Tuning a nanobody against Bartonella inositol monophosphatase

The starting design is a 120-residue nanobody, a single antibody domain with three binding loops called CDR1, CDR2 and CDR3. How it sits on its target, inositol monophosphatase from Bartonella, is uncertain, because the prediction settles on no reliable placement. All structures and outcomes here are computed rather than measured, and real binding may differ.

Target sequence: MTETNEKKQYLHLVFGGELKNLKSNQFKNPDDLDVVGIFSSYQSAKEAWQAKAQSSVDNALQRYYIVDLHQFLDTETGDAE

Starting nanobody: QLQLVETGGGLVKPGGSLRLSCVVSGFTSKSNTNAWVRQAPGKELEWVSDIPSDGGTAYYADSVKGRFTISTDNAKNTLYLQMSSLKPEDTAVYYCARFEIRGLLLRAYWGQGTQVTVSS

The predicted pose of the binder on its target:
């Protein structure tokens, strides 16, 4: 039995939201997150992340993240940090 | 819990146009984005475009920029992909997908796909 090792396209999710406080990694409103978009390259995701980070510089609690969806989908839901 | 149904695929000549539709039904989250993803014969899935339901910024793969437009009609719970200047390289099964995030939980929902064939 042979397995093909097909390369999967990596997708990158950019999202963000307001943290409860500066020491927390928990969102204040986890049901109201800003989903910025999905990108097929890390560079595109980084550019979108940077634009959002720049536009929210006046709120230290507003944070944005890049998450690799391919890896997330391969390992099950619920691990997006 | 969500259902996504694509329509609008078919056979079109190079240079032609098609509009794909994806009707989303079920319970939804406001923390979402909607995407079109395609798979050409013998190829990996290729992300095409995405847009949040709230009408935020649309993003496109370089291969379709200027030719495809993604949009939503929230009154009809429908995602669209307007395809113009179609090329044989655009031949693929096109899937709509919806990604919802709630807290730390990410949920992905996929349609069954619609075939687009660009050929003389």

Residues are numbered sequentially along each chain, without an antibody numbering scheme. Every swap is made in the nanobody, and each design is built from and compared with the running best, initially the starting sequence.

What does p.Leu105Phe do in CDR3? Predicted binding stays about the same, so leucine remains. An aromatic ring replaces a branched hydrophobic side chain, but neither version has a dependable placement from which to read contacts.

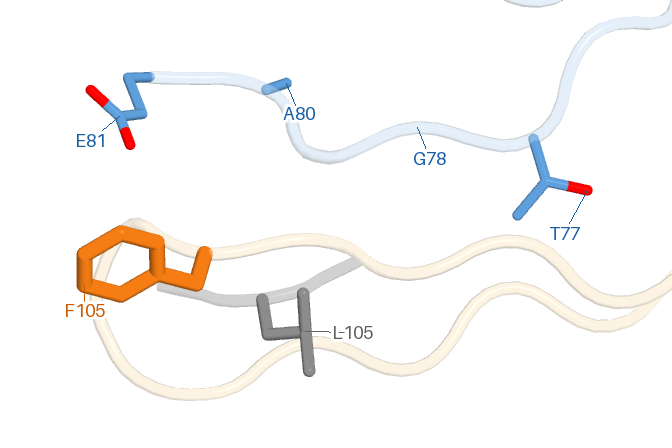
The p.Leu105Phe swap, with the old side chain in gray, the new one in orange, and target Thr77, Gly78, Ala80 and Glu81 in blue. In every panel, a dashed line is a polar contact in that particular model; only those that persist from model to model count as bonds in the text.

How does p.Thr33Asn fare in CDR1? It is predicted to weaken binding and is dropped. Asparagine is more polar than threonine and lacks its methyl group, which may matter, though the interface is unresolved in both designs.

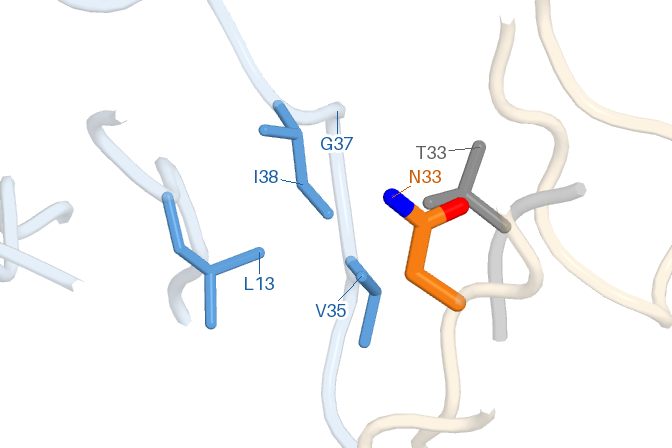
The p.Thr33Asn swap with target Leu13, Val35, Gly37 and Ile38.

What about p.Tyr59Phe in CDR2? This leaves predicted binding essentially unchanged, and tyrosine stays. The swap removes only the ring's hydroxyl, and the nanobody's position is uncertain with or without it.

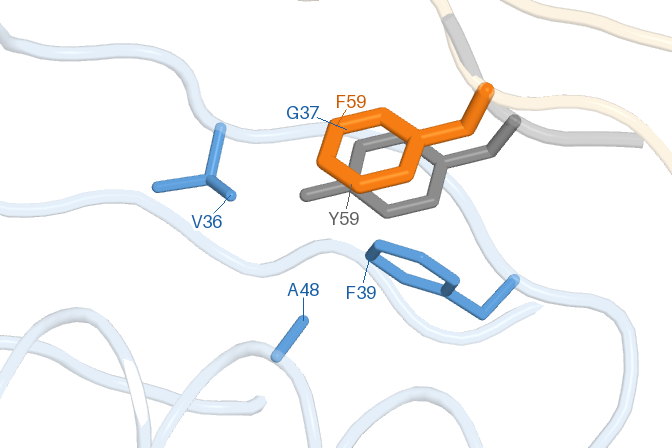
The p.Tyr59Phe swap with target Val36, Gly37, Phe39 and Ala48.

What follows from p.Ile101Thr in CDR3? Binding is predicted to weaken, so isoleucine is kept. The smaller, more polar threonine may give up useful hydrophobic surface, but there are no trustworthy contacts to confirm that.

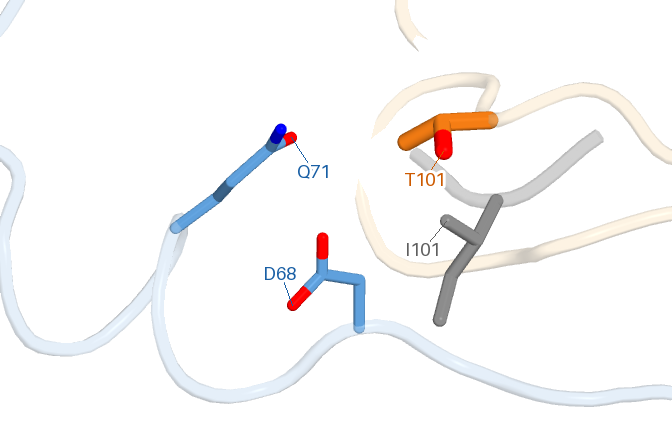
The p.Ile101Thr swap with target Asp68 and Gln71, the old nanobody laid onto the new pose.

How does CDR3 respond to p.Phe99Glu? The swap is predicted to weaken binding and is set aside. Trading an oily ring for a negative charge would be costly at a buried position, although neither design is placed well enough to show burial.

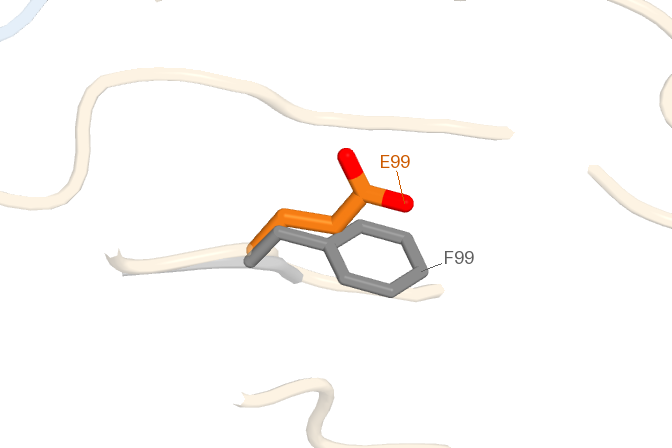
The p.Phe99Glu swap, the old nanobody laid onto the new pose, with no target residue near enough to draw.

What does p.Leu104Phe do further along CDR3? It is predicted to strengthen binding, and this design becomes the running best. The nanobody now has a well-defined position, with its Phe104 resting against target Phe15, Phe27 and Tyr65. A flat ring probably fits this aromatic cluster better than leucine does, giving the loop an anchor.

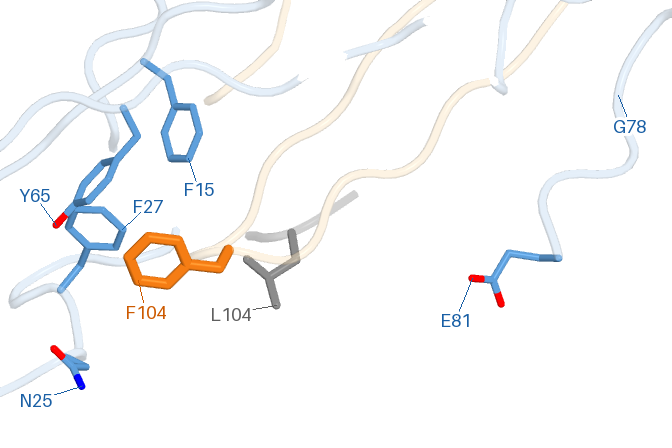
The p.Leu104Phe swap with target residues including Phe15, Asn25, Phe27 and Tyr65.

What happens with p.Asn32Ser/p.Asp50Glu, in CDR1 and CDR2? Together they are predicted to weaken binding sharply, and both are discarded. Beforehand, the nanobody's Asn32 only grazes target Val35, while its Asp50 lies against target Ile38 and hydrogen bonds to that residue's backbone. Afterward, no reliable placement remains. The longer glutamate may spoil the hydrogen bond's geometry, but the effects of the two swaps cannot be separated.

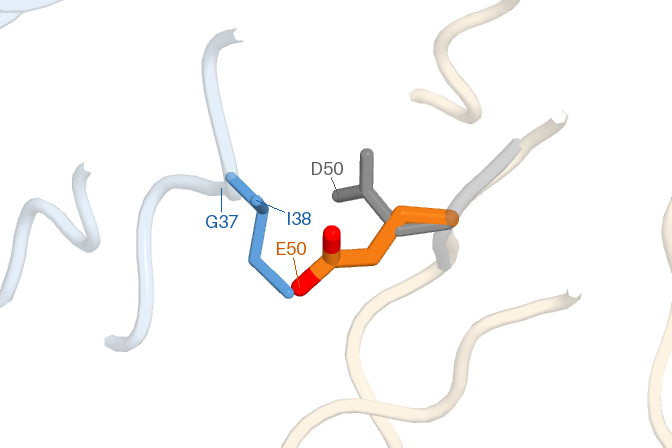
The p.Asp50Glu swap with target Gly37 and Ile38, the variant laid onto the earlier design's pose.

How does p.Phe104Tyr compare in CDR3? Weaker binding is predicted, so Phe104 stays. Phenylalanine sits against target Phe15, Phe27 and Tyr65, whereas tyrosine leaves the whole placement in doubt. The only difference is a hydroxyl, which suggests that this cluster lacks either room or a partner for it.

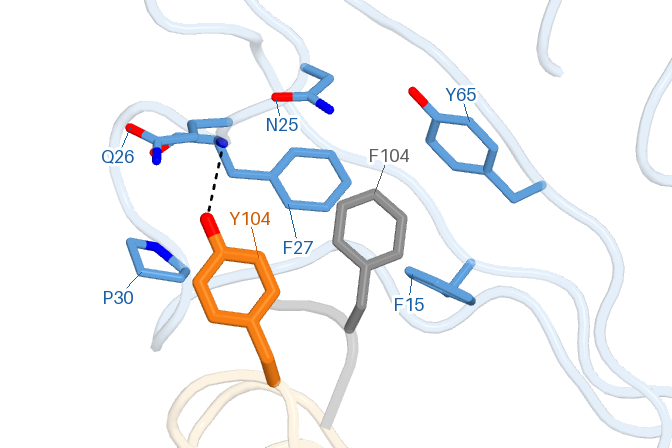
The p.Phe104Tyr swap with target residues including Phe15, Phe27, Pro30 and Tyr65.

And p.Phe99Tyr, in the same loop? This is predicted to weaken binding and is not kept. The nanobody's Phe99 touches target Ile38 and Leu69, and with tyrosine the complex is no longer well defined. Neither target side chain can form a hydrogen bond, so a hydroxyl here would probably shed water with little in return.

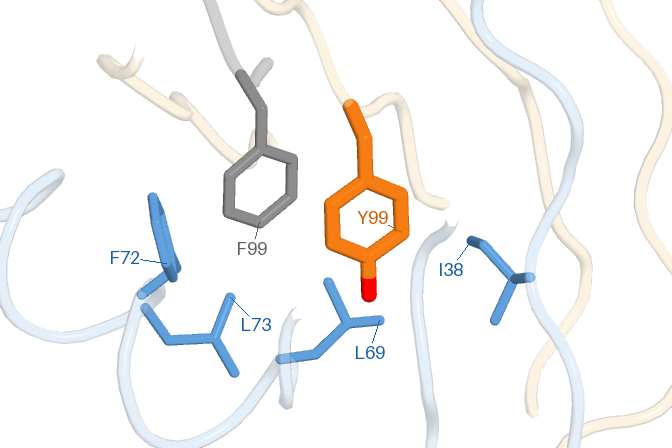
The p.Phe99Tyr swap with target Ile38, Leu69, Phe72 and Leu73.

What is the effect of p.Arg102Gly in CDR3? Predicted binding weakens, and arginine is retained. The nanobody's Arg102 lies along target Pro30 and Asp31, forming a salt bridge with the aspartate. Glycine removes that side chain and makes the loop more flexible, and either change could explain why the placement becomes uncertain.

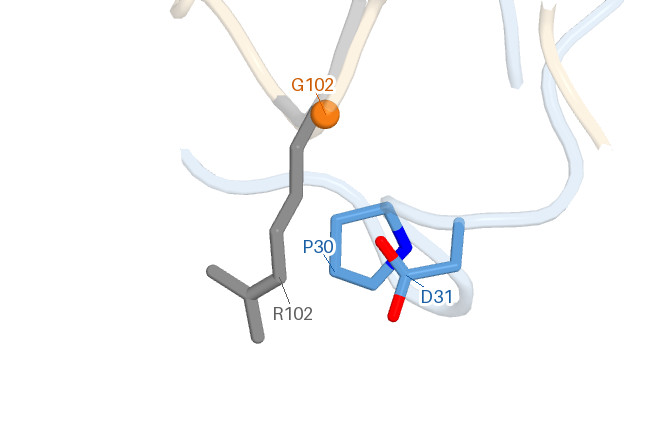
The p.Arg102Gly swap with target Pro30 and Asp31.

What comes of p.Leu106Ile, also in CDR3? Binding is predicted to strengthen, so Ile106 joins Phe104 in the running best. Leucine contacts target Leu69 and Phe72, and isoleucine keeps these while also reaching Leu13 and Val67 on the target's strands. The two side chains are the same size but branch at different carbons, so shape is the likely explanation. The gain comes despite a lost contact between nanobody Arg107 and target Glu81.

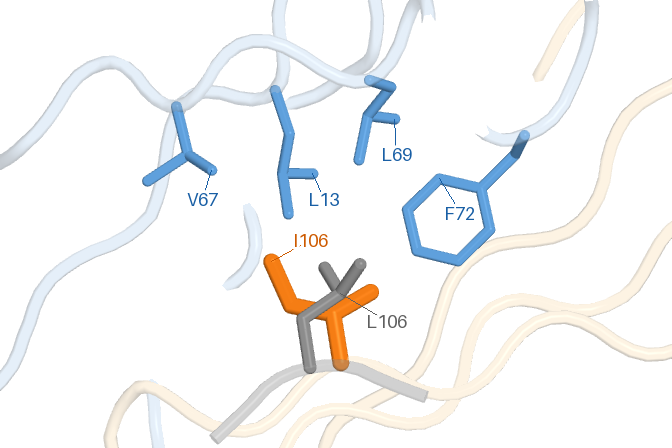
The p.Leu106Ile swap with target Leu13, Val67, Leu69 and Phe72.

How does p.Asn32Tyr/p.Phe99Leu fare across CDR1 and CDR3? The pair makes little difference to predicted binding, and the running best stands. Like asparagine, the nanobody's Tyr32 merely brushes target Val35. Its Leu99 keeps phenylalanine's contacts with target Ile38 and Leu69 and adds Leu13 and Phe72. Nanobody Val37, Ala97 and Trp110 also meet target Phe72, but the nanobody's Ile106 loses target Val67 and Phe72, and its Trp110 loses target Leu73. These gains and losses may cancel.

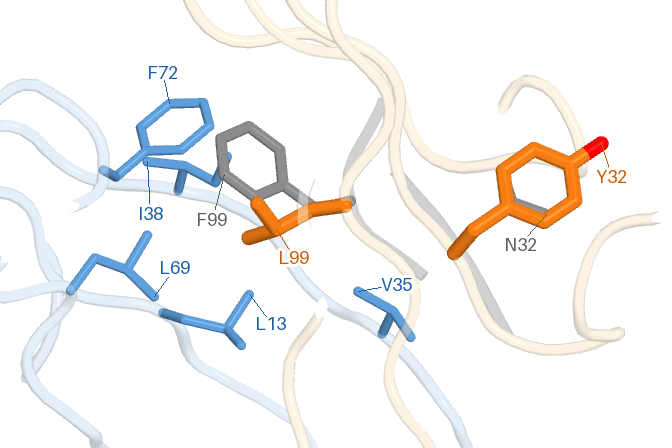
The p.Asn32Tyr/p.Phe99Leu swaps with target Leu13, Val35, Ile38, Leu69 and Phe72.

What does p.Phe99Val do in CDR3? It is predicted to weaken binding and is dropped. Valine touches target Phe72 but gives up Ile38 and Leu69, probably because it is too short. Although nanobody Trp110 gains target Phe72, the nanobody's Ile106 loses target Leu69 and Phe72, and its Ser31 loses a hydrogen bond to the backbone of target Asp32.

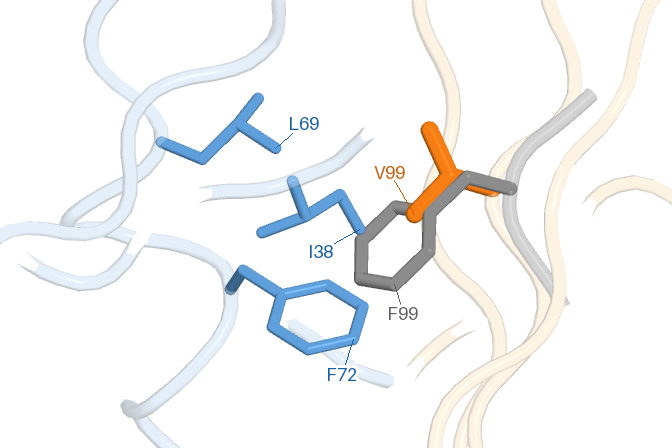
The p.Phe99Val swap with target Ile38, Leu69 and Phe72.

What about p.Ile106Ser in CDR3? The prediction is for much weaker binding, so isoleucine stays. Where it packs against target Leu13, Val67, Leu69 and Phe72, serine only skims Leu69 and Phe72. A small polar side chain seems to leave this hydrophobic patch poorly filled.

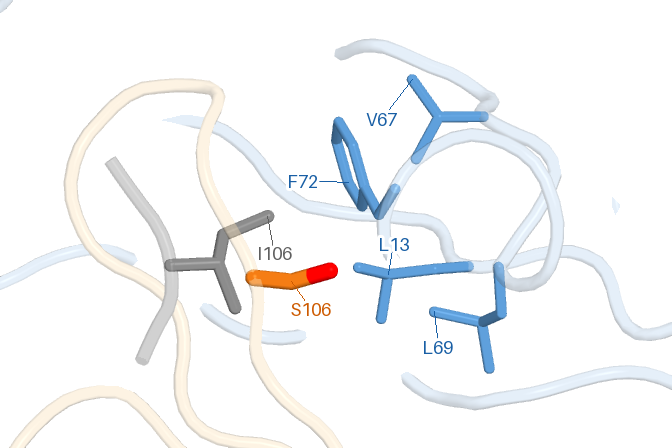
The p.Ile106Ser swap with target Leu13, Val67, Leu69 and Phe72.

What happens with p.Thr33Ile/p.Phe99Leu, in CDR1 and CDR3? This pair is predicted to strengthen binding, and both swaps enter the running best. The nanobody's Ile33 keeps threonine's contacts with target Val35 and Ile38 and adds Gly37. Its Leu99 retains target Ile38 and Leu69 and adds Phe72. Target Phe72 also gains nanobody Ala97 and Trp110 while parting from Ile106, and nanobody Trp110 leaves target Leu73.

Isoleucine plausibly suits the nonpolar face of the target strand better than threonine does. Neither swap is tested alone, however, and the earlier Leu99 design also changes position 32, so the credit belongs to the pair.

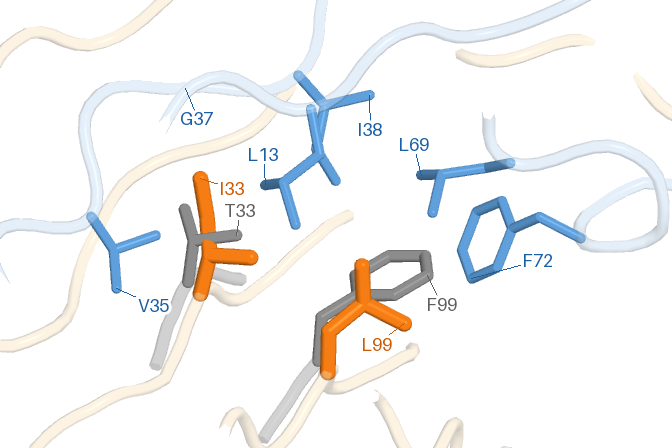
The p.Thr33Ile/p.Phe99Leu swaps with target Leu13, Val35, Gly37, Ile38, Leu69 and Phe72.

How does CDR1 respond to p.Ser31Arg? Binding is predicted to weaken, and serine remains. The nanobody's Ser31 hydrogen bonds to the backbone of target Asp31, Asp32 and Leu33, with a main-chain bond to Asp31 as well. Arginine gains packing and a salt bridge with target Asp32 and still touches Leu33, but keeps backbone bonding only to Leu33. The charge pair apparently fails to make up for serine's close hydrogen bonding.

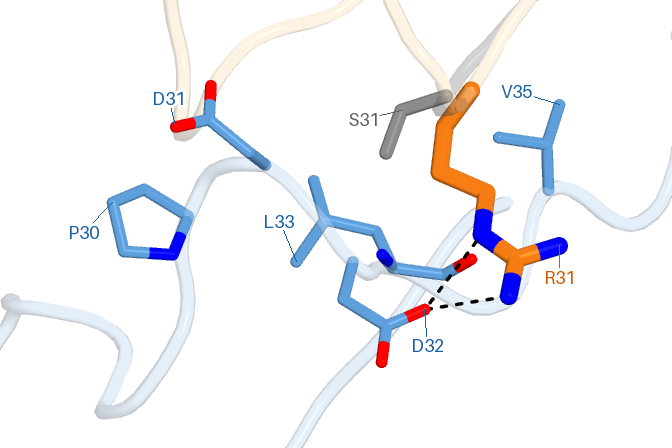
The p.Ser31Arg swap with target Pro30, Asp31, Asp32, Leu33 and Val35.

What follows from p.Asp50Ile in CDR2? It is predicted to weaken binding greatly and is rejected. Isoleucine still rests on target Ile38 but cannot make aspartate's hydrogen bond to its backbone, and the nanobody shifts. Its Lys30 gains a main-chain bond with target Asp31, its Ile33 trades target Gly37 for Leu13, its Trp47 trades packing on target Ser40 for Gln9, and its Ser31 loses the bond to target Asp32. The aspartate may therefore help keep the whole interface aligned.

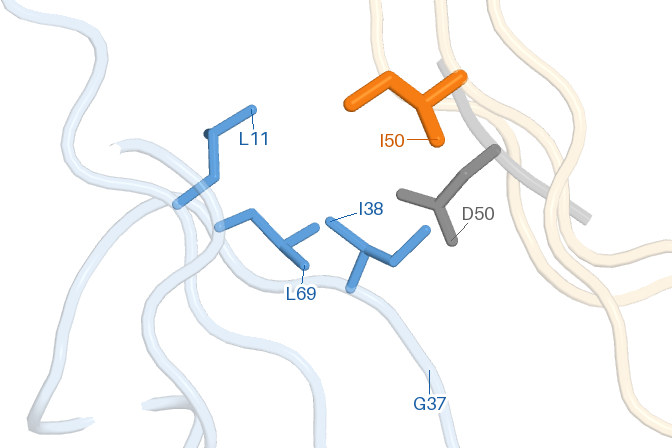
The p.Asp50Ile swap with target Leu11, Gly37, Ile38 and Leu69.

How does p.Ser31His fare in CDR1? A large drop in binding is predicted, so Ser31 stays. Histidine packs along target Asp31, Asp32 and Leu33 and still bonds to the backbone of Asp31 and Leu33. Gone are serine's bond to target Asp32 and its main-chain pairing with Asp31. As with arginine, bulk probably disturbs the close fit, though the contacts do not explain why histidine costs more.

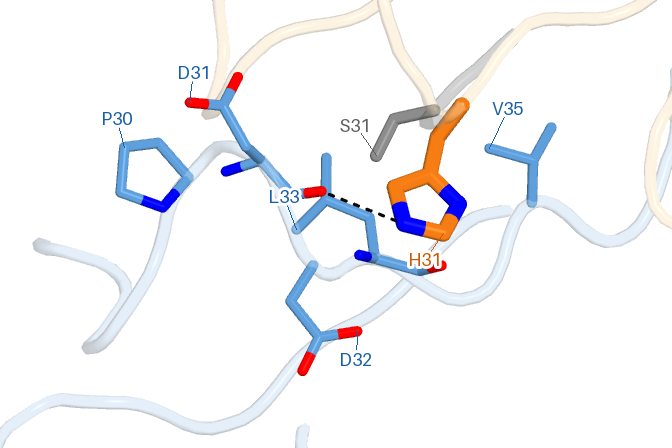
The p.Ser31His swap with target Pro30, Asp31, Asp32, Leu33 and Val35.

What does p.Ala35Lys do in CDR1? The swap is predicted to weaken binding severely, and alanine is kept. The nanobody's Ala35 makes only glancing contact with target Ile38, yet lysine leaves no dependable placement. Light contact need not mean spare room, and a long, charged side chain probably fits badly beside this hydrophobic surface.

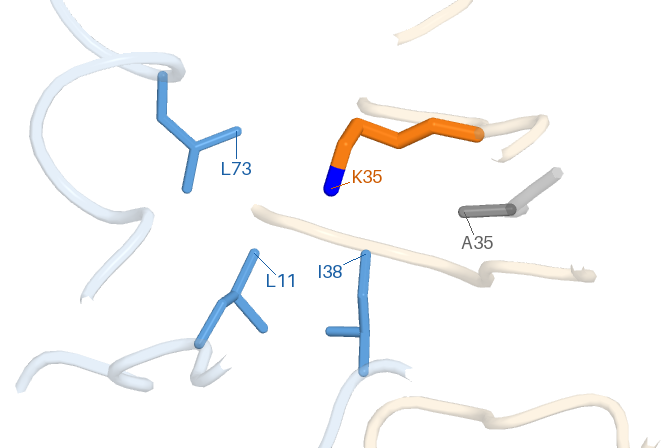
The p.Ala35Lys swap with target Leu11, Ile38 and Leu73.

The best design overall carries p.Thr33Ile/p.Phe99Leu/p.Leu104Phe/p.Leu106Ile. It has a confidently modelled interface and is predicted to bind far more strongly than the start.

Final nanobody: QLQLVETGGGLVKPGGSLRLSCVVSGFTSKSNINAWVRQAPGKELEWVSDIPSDGGTAYYADSVKGRFTISTDNAKNTLYLQMSSLKPEDTAVYYCARLEIRGFLIRAYWGQGTQVTVSS

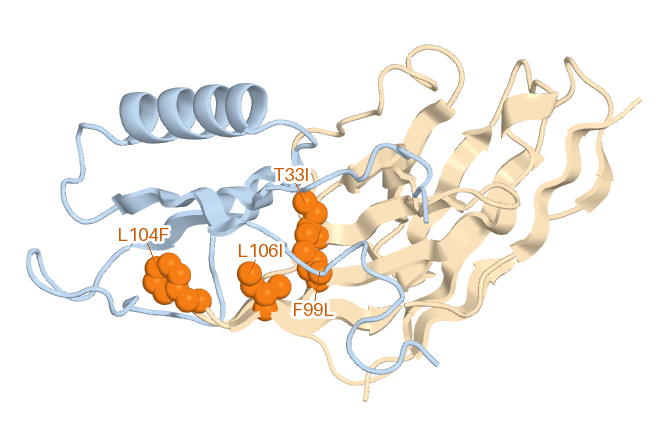
The whole final complex, with the target in pale blue, the nanobody in pale orange, and side chains that differ from the start as orange spheres.

For this target, the predictions favor hydrophobic side chains closely matched to the strands and nearby loops. Nanobody position 104 does best with phenylalanine against target Phe15, Phe27 and Tyr65, and position 106 with isoleucine against target Leu13, Val67 and Leu69. The nanobody's Ile33 and Leu99 are favored together, covering target Val35, Gly37, Ile38, Leu69 and Phe72. Its Ile101 adds packing on target Leu13 and Val35, while its framework residues Val37, Leu45 and Trp110 meet the target loop around Phe72 and Leu73.

The predictions also favor precise polar contacts: a small serine at nanobody position 31 for the target backbone from Asp31 to Leu33, aspartate at 50 for the backbone of target Ile38, and arginine at 102 for the charge on target Asp31. In the nanobody, they argue against bulk at 31, lysine at 35, a side chain as short as valine at 99, added polarity at 33, 99, 101, 104 or 106, and giving up hydrogen bonds to the target's backbone for extra packing or charge.